# Fitting a nanobody to ribosomal protein mL49

An exposed strand asks a binder to match its backbone hydrogen bonds, while a helical surface asks for side chains of complementary shape. This site on large ribosomal subunit protein mL49 from Piroplasmida presents both, with charged residues scattered among oily ones, and the binder, a 126-residue nanobody, has to meet both demands in one pose.

Target sequence, possibly one domain of the protein: MPINIHKIPFHIRRTSSDNLAVFLKYKNNKNTVFTVIRKIKGNREILLNELAIICGHRPISMPRSIVIKGNYKNKIKQYLKGIGF

Starting nanobody: QVQLVESGGGLVQPGGSLRLSCAASGSISFYHAMGWYRQAPGKQRELVAHILGATMPYYADSVKGRFTISRDNAKNTVYLQMNSLKPEDTAVYYCNELRPTLDGGYLYVEPNPDSWGQGTQVTVSS

Backbone model:
């Protein structure tokens, strides 16, 4: 079977512990949770569009991260692994 | 164990349309890479289209502009809308749960040999 090869539109590096850089941040005395994604390179707009569909609302792009209100850590990790990361 | 069931094939005239469905009978990873392949008699199975995540499709040159891949992740279903069909599109069509790997900024996408089903026959004839 031939292998199809693509240049990917964005890249997410793993941490030194070989984990996807997706983690939770708690605010308001742990009453509010955000999911934070770091170590992103490439076309962030494509990733933001993907995450908006996956999470049901559009994340916020920050200088060094993407942030979305809610706990989407496991969904986002599953999505990233499912496309090859 | 994931089983994939293709449906929607049939006999159509050149210029016609068909919509194929691929239903997953088990749990697949959230927005896992999925693809459509086809095999004509006496030929090797070839990639038609695949979808990465929610919005990142790829199409073989022979079907670009005529076919559209889409998914409904809540229903574990992938679709292939086939328009402007030609006799050369005649084949058995299969869906597959793909195995993407990332290396050096490139994504290597290959079919999972444990993921093939019976397929659905598409025949385009006058």

Numbering runs sequentially along each chain and follows no antibody scheme. Residues belong to the nanobody unless attributed to the target. All structures and binding changes here are computed, and none has been checked by measurement.

At the start, the CDR3 loop pairs with the target's N-terminal strand, N4 to K7, while CDR1 and CDR2 rest on the helices bearing target E50 and I83. Each mutant is made from, and compared with, the working design, meaning the best so far.

## CDR3 along the N-terminal strand

Does G105V strengthen or weaken the complex? It is predicted to weaken it. Valine keeps the glycine's backbone hydrogen bond to target I8 and adds packing on target K7, but in CDR1, A33 loses its backbone bond to target G82 and F30 leaves target K75 and Q78. The local gain may not cover those distant losses.

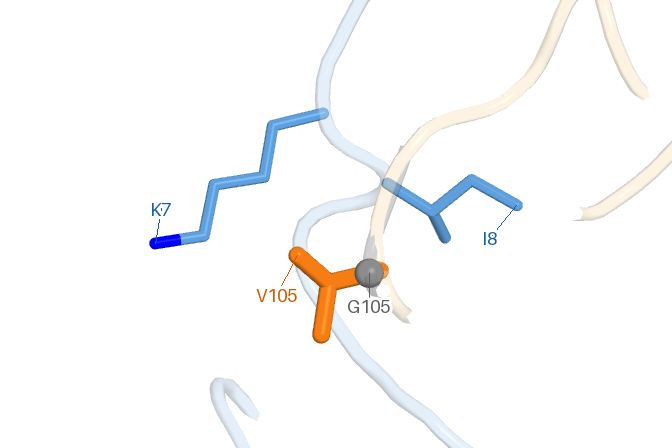
G105V beside target K7 and I8, with the old side chain gray, the new one orange and target residues blue. Here and below, any dashes link polar atoms that lie close in one sampled model; the text follows the consensus of the predictions, so the two can differ.

Does P100A+L107V raise, lower or preserve binding? It lowers predicted binding. P100 lies against target I83 and G84, whereas alanine only grazes target G82. V107 keeps the backbone bond to target H6 but moves its packing from that residue to target I8. Both side chains shrink, and either could be responsible.

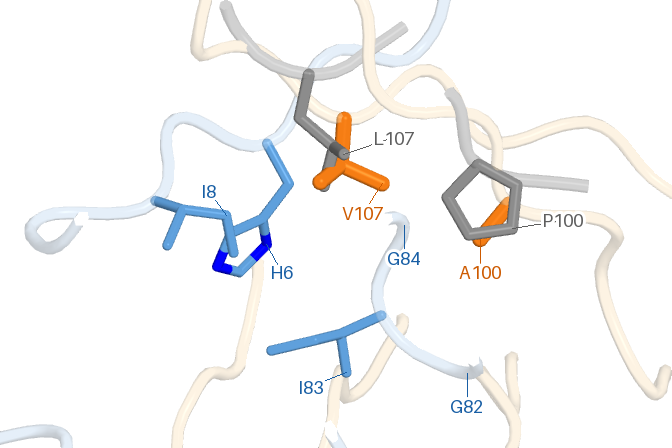
P100A+L107V with target H6, I8, G82, I83 and G84.

Should A54S+L102V be avoided? No, it boosts predicted binding and becomes the working design. In CDR2, serine retains alanine's backbone bond to target E50 and its contact with target I53. In CDR3, V102 gives up target H11, keeps target I8 and F85, and gains packing and a backbone bond with target G84. A shorter side chain may let the backbones approach, although neither edit is tested alone.

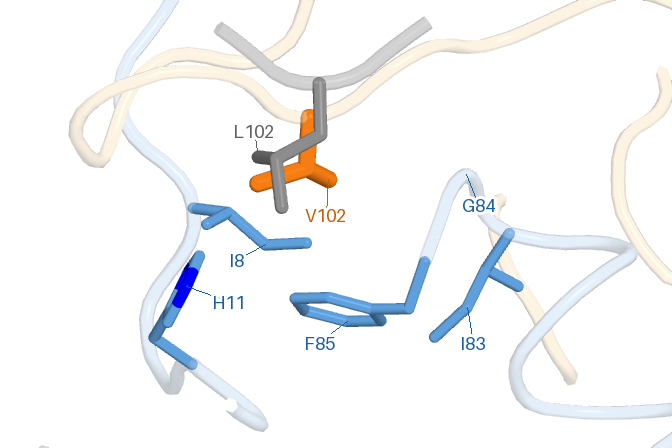
L102V with target I8, H11, G84 and F85.

Does H32N+Y106E strengthen or weaken the complex? It is predicted to weaken it greatly, and the pose shifts. H32 in CDR1 covers target Y79 and G82, while asparagine scarcely reaches the latter. Y106 packs on target I5, while glutamate merely brushes target K7. A nearby opposite charge apparently cannot make up for the loss of both rings.

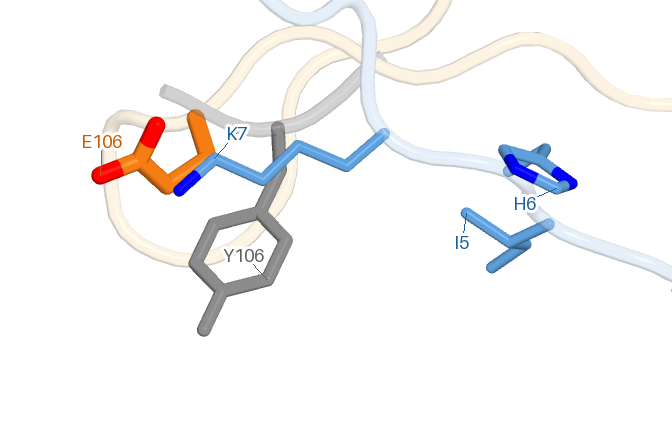
Y106E beside target I5, H6 and K7.

What does G105Y do to binding? It raises predicted binding and is carried forward. In the working design, G105 makes only glancing contacts. Tyrosine forms the backbone bond to target I8, spreads over target P9, F10, H11, K41 and G42, and hydrogen-bonds to the backbone of that G42. Neighboring G104 gains a bond to target H11. The long, flat side chain seems to reach a surface that valine could not.

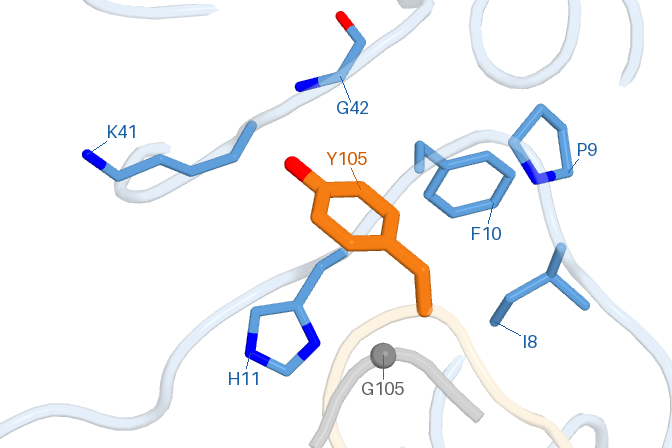
G105Y with target I8, P9, F10, H11, K41 and G42.

## The helical face and its edges

Should S54I+Y58F be avoided? Yes, predicted binding drops sharply. F58 meets target H6 just as tyrosine does. I54 keeps the bond to target E50 and extends its packing from target I53 to target I54, but H32 loses target Y79 and G82, and T55 stops packing on target E50. The branched side chain may disturb how these loops sit on the helices.

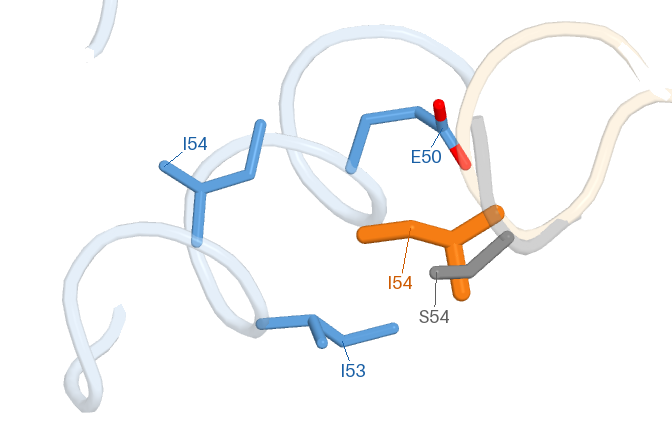
S54I beside target E50, I53 and I54.

Does Y58F+P100G strengthen or weaken the complex? It does neither in the prediction, so the working design stays. F58 still lies on target H6, while glycine gives up most of proline's contact with target I83 and G84. That packing appears dispensable, at least in this combination.

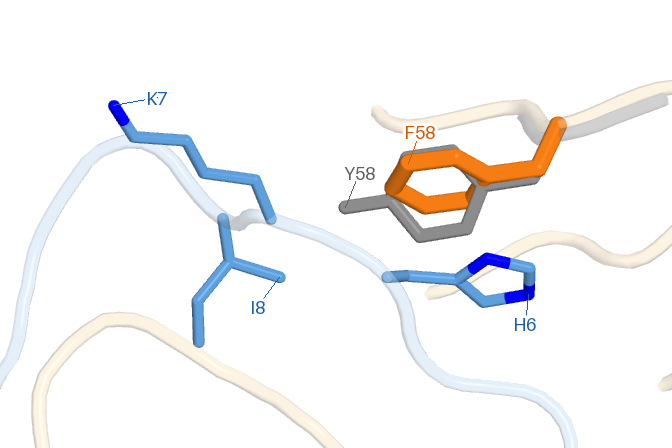
Y58F beside target H6, K7 and I8.

Does P100M raise, lower or preserve binding? It lowers predicted binding by a wide margin. Methionine keeps target I83 but loses target G84, and H32 comes off target Y79 and G82 as F30 and Y31 find new contacts. Since glycine is tolerated, the trouble is more plausibly the long side chain than the missing proline ring.

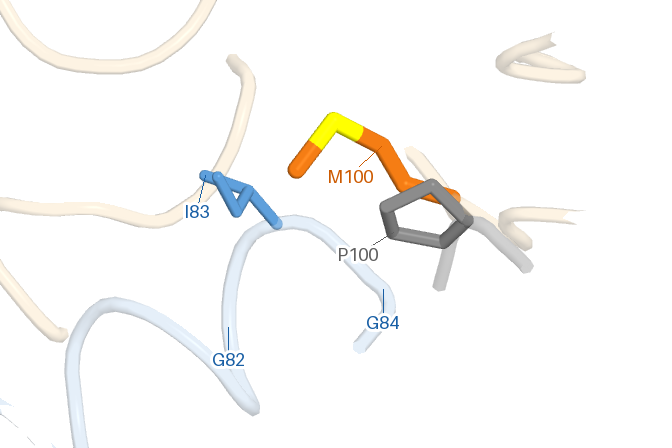
P100M with target G82, I83 and G84.

Should M56F be avoided? Yes, predicted binding falls steeply. M56 in CDR2 touches target F10, I46 and E50. Phenylalanine keeps target I46 but trades the others for target I8 and P9, and H32 again loses its hold. This ring may fit only by repositioning the loops, so matching oily character is not enough.

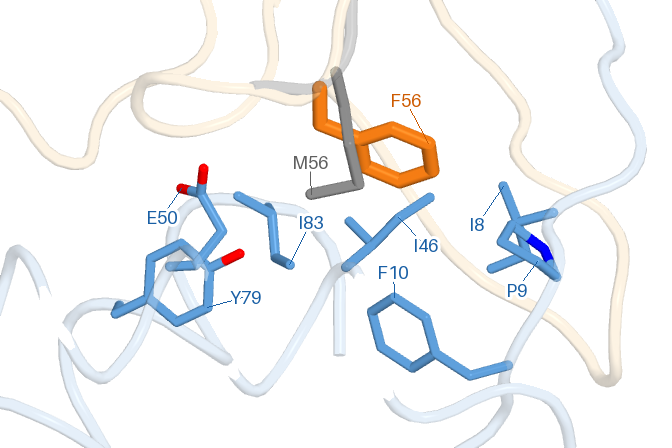
M56F with target I8, P9, F10, I46 and E50.

Does G53Y+P111F strengthen or weaken the complex? It is predicted to weaken it severely. G53 in CDR2 hardly meets the helices, whereas tyrosine packs on target E50, I53, I54 and Y79. Meanwhile H32 loses target Y79 and M56 loses target E50. F111 in CDR3 touches target M1, as proline does. The tyrosine may displace its neighbors, though an effect of removing proline cannot be excluded.

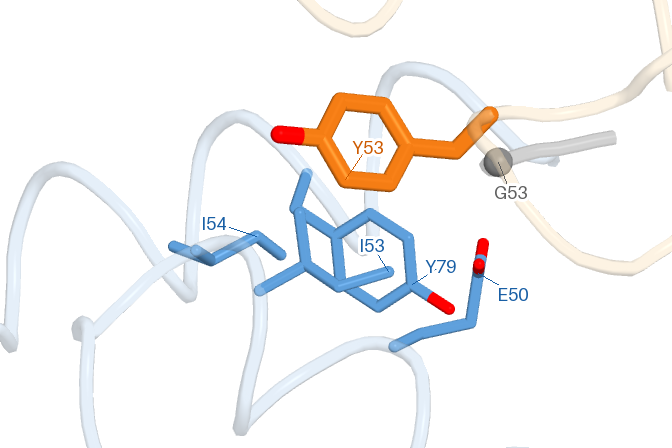
G53Y with target E50, I53, I54 and Y79.

## Between the strand and the helices

How does Y106D+L107K affect binding? It greatly lowers predicted binding and moves the pose. Aspartate keeps the tyrosine's contact with target K7 but loses target I5. Lysine abandons leucine's packing and backbone bond with target H6 and turns to target F85, while V102 loses its bond to target G84. Charges in this stretch seem to disrupt the strand pairing.

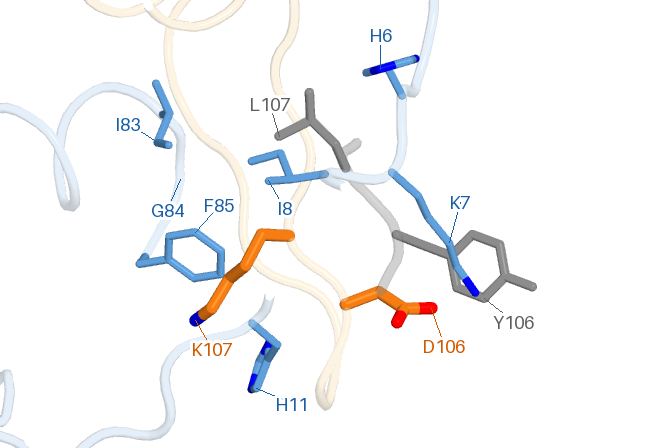
Y106D+L107K with target H6, K7, I8 and F85.

Should M56W+Y106V be avoided? Not necessarily, since it is predicted to be neutral, but it is not kept. Tryptophan holds target F10 and I46, releases target E50 and adds target I8 and I83. V106 barely reaches the strand that tyrosine packs against, so a gain and a loss may cancel. Bulk alone evidently does not explain M56F, and keeping target F10 could be part of the difference.

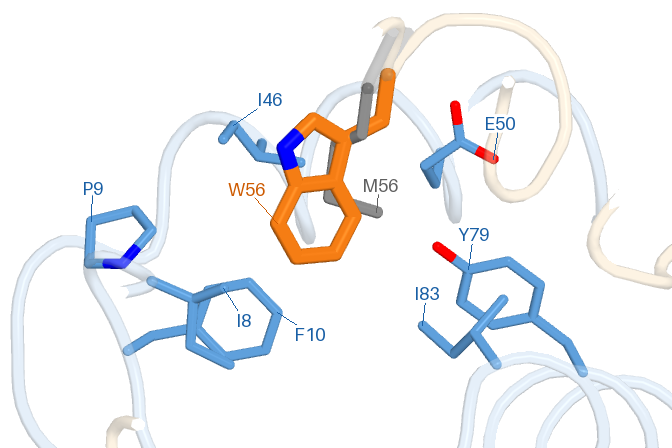
M56W with target I8, F10, I46, E50 and I83.

Does G53A+T55N strengthen or weaken the complex? It is predicted to weaken it drastically, and no reliable pose emerges. In the working design, G53 sits close to the helices and T55 hydrogen-bonds to target E50 through both backbone and side chain. Alanine might strain this loop, or asparagine might miss threonine's geometry, but there are no trustworthy new contacts to decide between them.

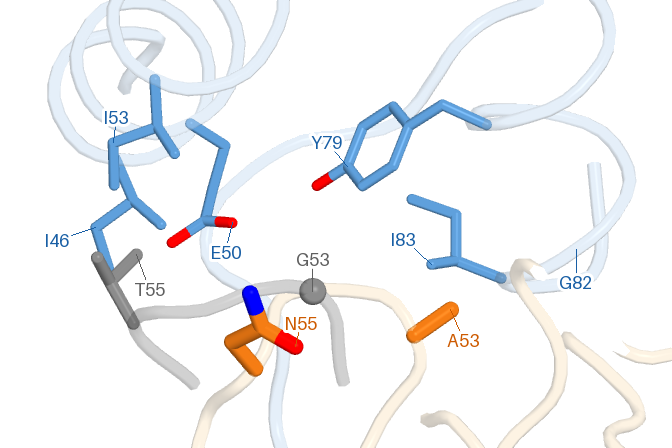
G53A+T55N with target I46, E50, I53, Y79 and I83.

Does Y58F alone raise, lower or preserve binding? It preserves predicted binding and is set aside. The ring stays on target H6 and also touches target I8, so the hydroxyl appears unnecessary. This points to S54I as the likely cause of the loss in S54I+Y58F.

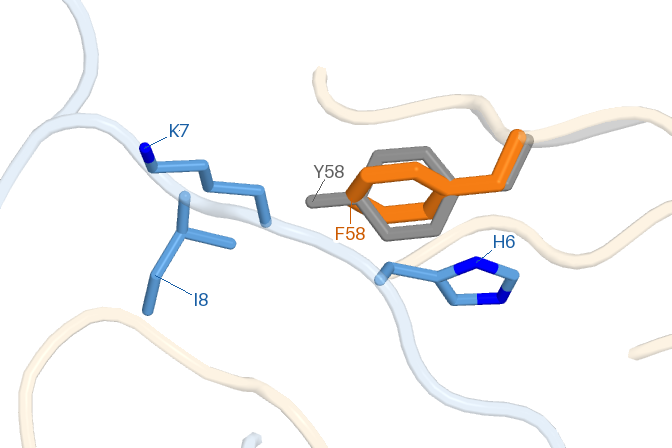
Y58F with target H6, K7 and I8.

Should V102F+Y106F be avoided? Not necessarily, as predicted binding is about level and the working design stands. F102 keeps target I8, F85 and the backbone bond to target G84, exchanging packing on that glycine for target H11. F106 reproduces tyrosine's contacts with target I5 and K7. Both positions seem to accept a plain aromatic ring.

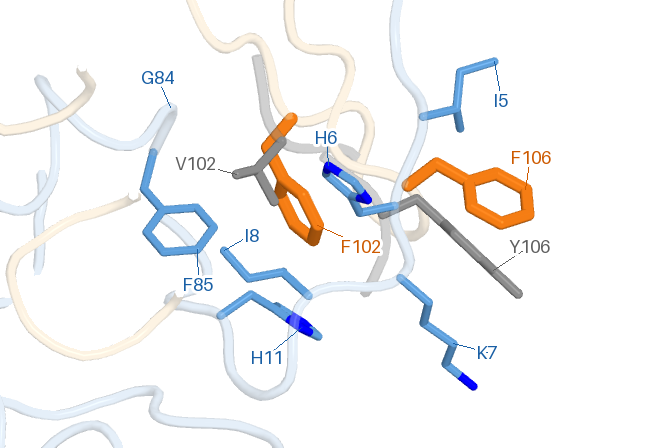
V102F+Y106F with target I5, K7, I8, H11, G84 and F85.

## Target H6 and the surrounding loops

Does L52F+Y58F strengthen or weaken the complex? It is predicted to strengthen it, and both edits enter the working design. L52 in CDR2 touches target I83, while phenylalanine spans from there to target H6, where F58 also rests. M56 loses target F10 and E50, so those contacts are not always required. Because Y58F alone is neutral, the gain probably comes from F52 bridging helix and strand, possibly helped by F58.

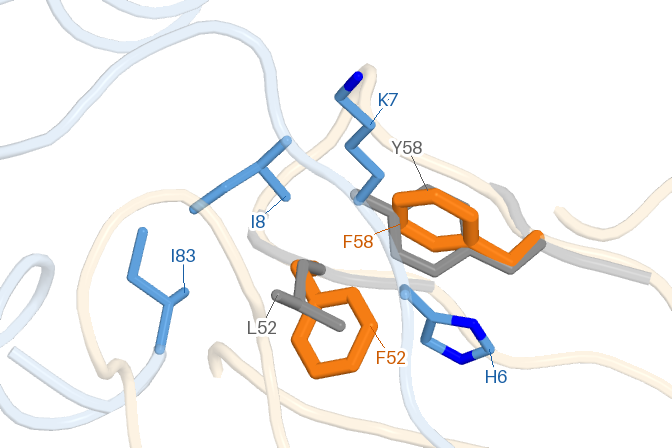
L52F+Y58F with target H6, K7, I8 and I83.

What does Y105E+V109Q do to binding? It lowers predicted binding greatly, leaving no dependable pose. The edits replace the ring lying across target P9 to H11, K41 and G42, and the valine whose backbone pairs with target N4. Glutamate cannot supply a ring's flat surface, and glutamine favors strands less than valine does, so either might contribute.

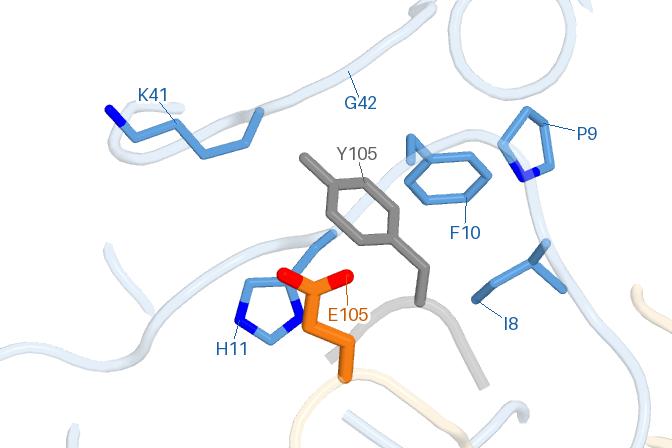
Y105E, laid onto the working design's pose, with target I8, P9, F10, H11, K41 and G42.

Should S54E+P100V be avoided? Yes, predicted binding drops heavily and the pose is too uncertain to read. S54 bonds through its backbone to target E50, so glutamate would bring like charges together. Valine would put a branched side chain where proline meets target I83 and G84. Both explanations remain conjecture.

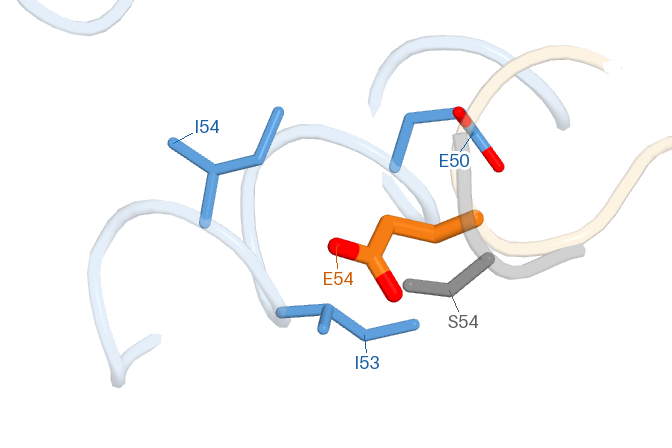
S54E beside target E50, I53 and I54.

Does H32S+F58Q strengthen or weaken the complex? It is predicted to weaken it substantially. Serine keeps histidine's contacts with target Y79 and G82 and even adds a bond to the backbone of that Y79. Glutamine, however, barely reaches target H6, and H50 loses its hydrogen bond to the same residue. The loss around target H6 is the likelier cause, though the edits are not separated.

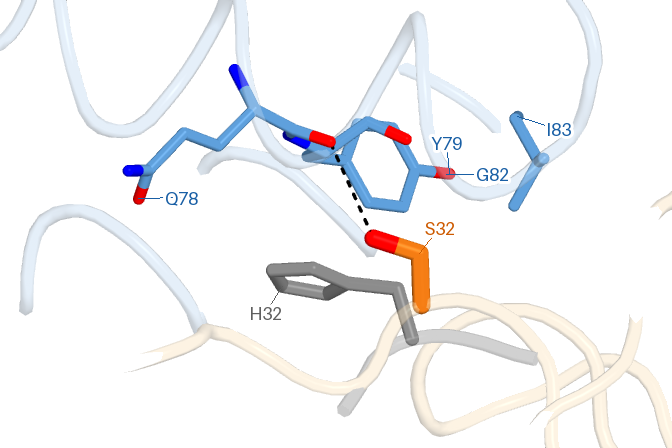
H32S with target Q78, Y79, G82 and I83.

## What this target wants

The best design carries L52F, A54S, Y58F, L102V and G105Y. Its modelled interface is confident, and its predicted binding is far better than the starting nanobody's.

Final nanobody: QVQLVESGGGLVQPGGSLRLSCAASGSISFYHAMGWYRQAPGKQRELVAHIFGSTMPFYADSVKGRFTISRDNAKNTVYLQMNSLKPEDTAVYYCNELRPTVDGYYLYVEPNPDSWGQGTQVTVSS

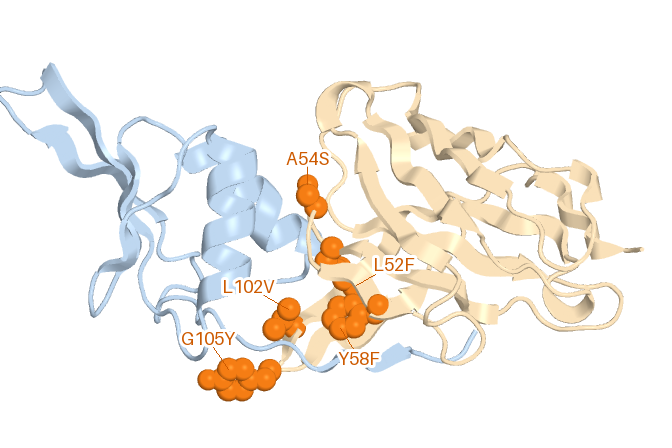
The final complex, with the target pale blue, the nanobody pale orange and side chains that differ from the start shown as orange spheres.

The predictions favor a CDR3 whose backbone pairs with target I8, H6 and N4 through positions 105, 107 and 109, and with target G84 through position 102. Tyrosine at 105 gives the clearest single gain, covering the target loops around F10 and K41. Position 102 accepts valine or phenylalanine, and 106 tolerates tyrosine, phenylalanine or valine.

In CDR2, they favor phenylalanine at 52 to bridge target H6 and I83, with an aromatic ring at 58. Near target E50, the preferred arrangement is glycine at 53, a small residue at 54 and hydrogen-bonding threonine at 55. Methionine suits 56, proline or glycine suits 100, and histidine at 32 is best left on target Y79 and G82.

They disfavor G105V, M56F, P100M and probably S54I. Mutants with charges at 54 or 105 to 107 also fare badly, although each carries a second edit. Added contacts deserve caution whenever they come at the expense of the strand pairing or CDR1's hold on the helix.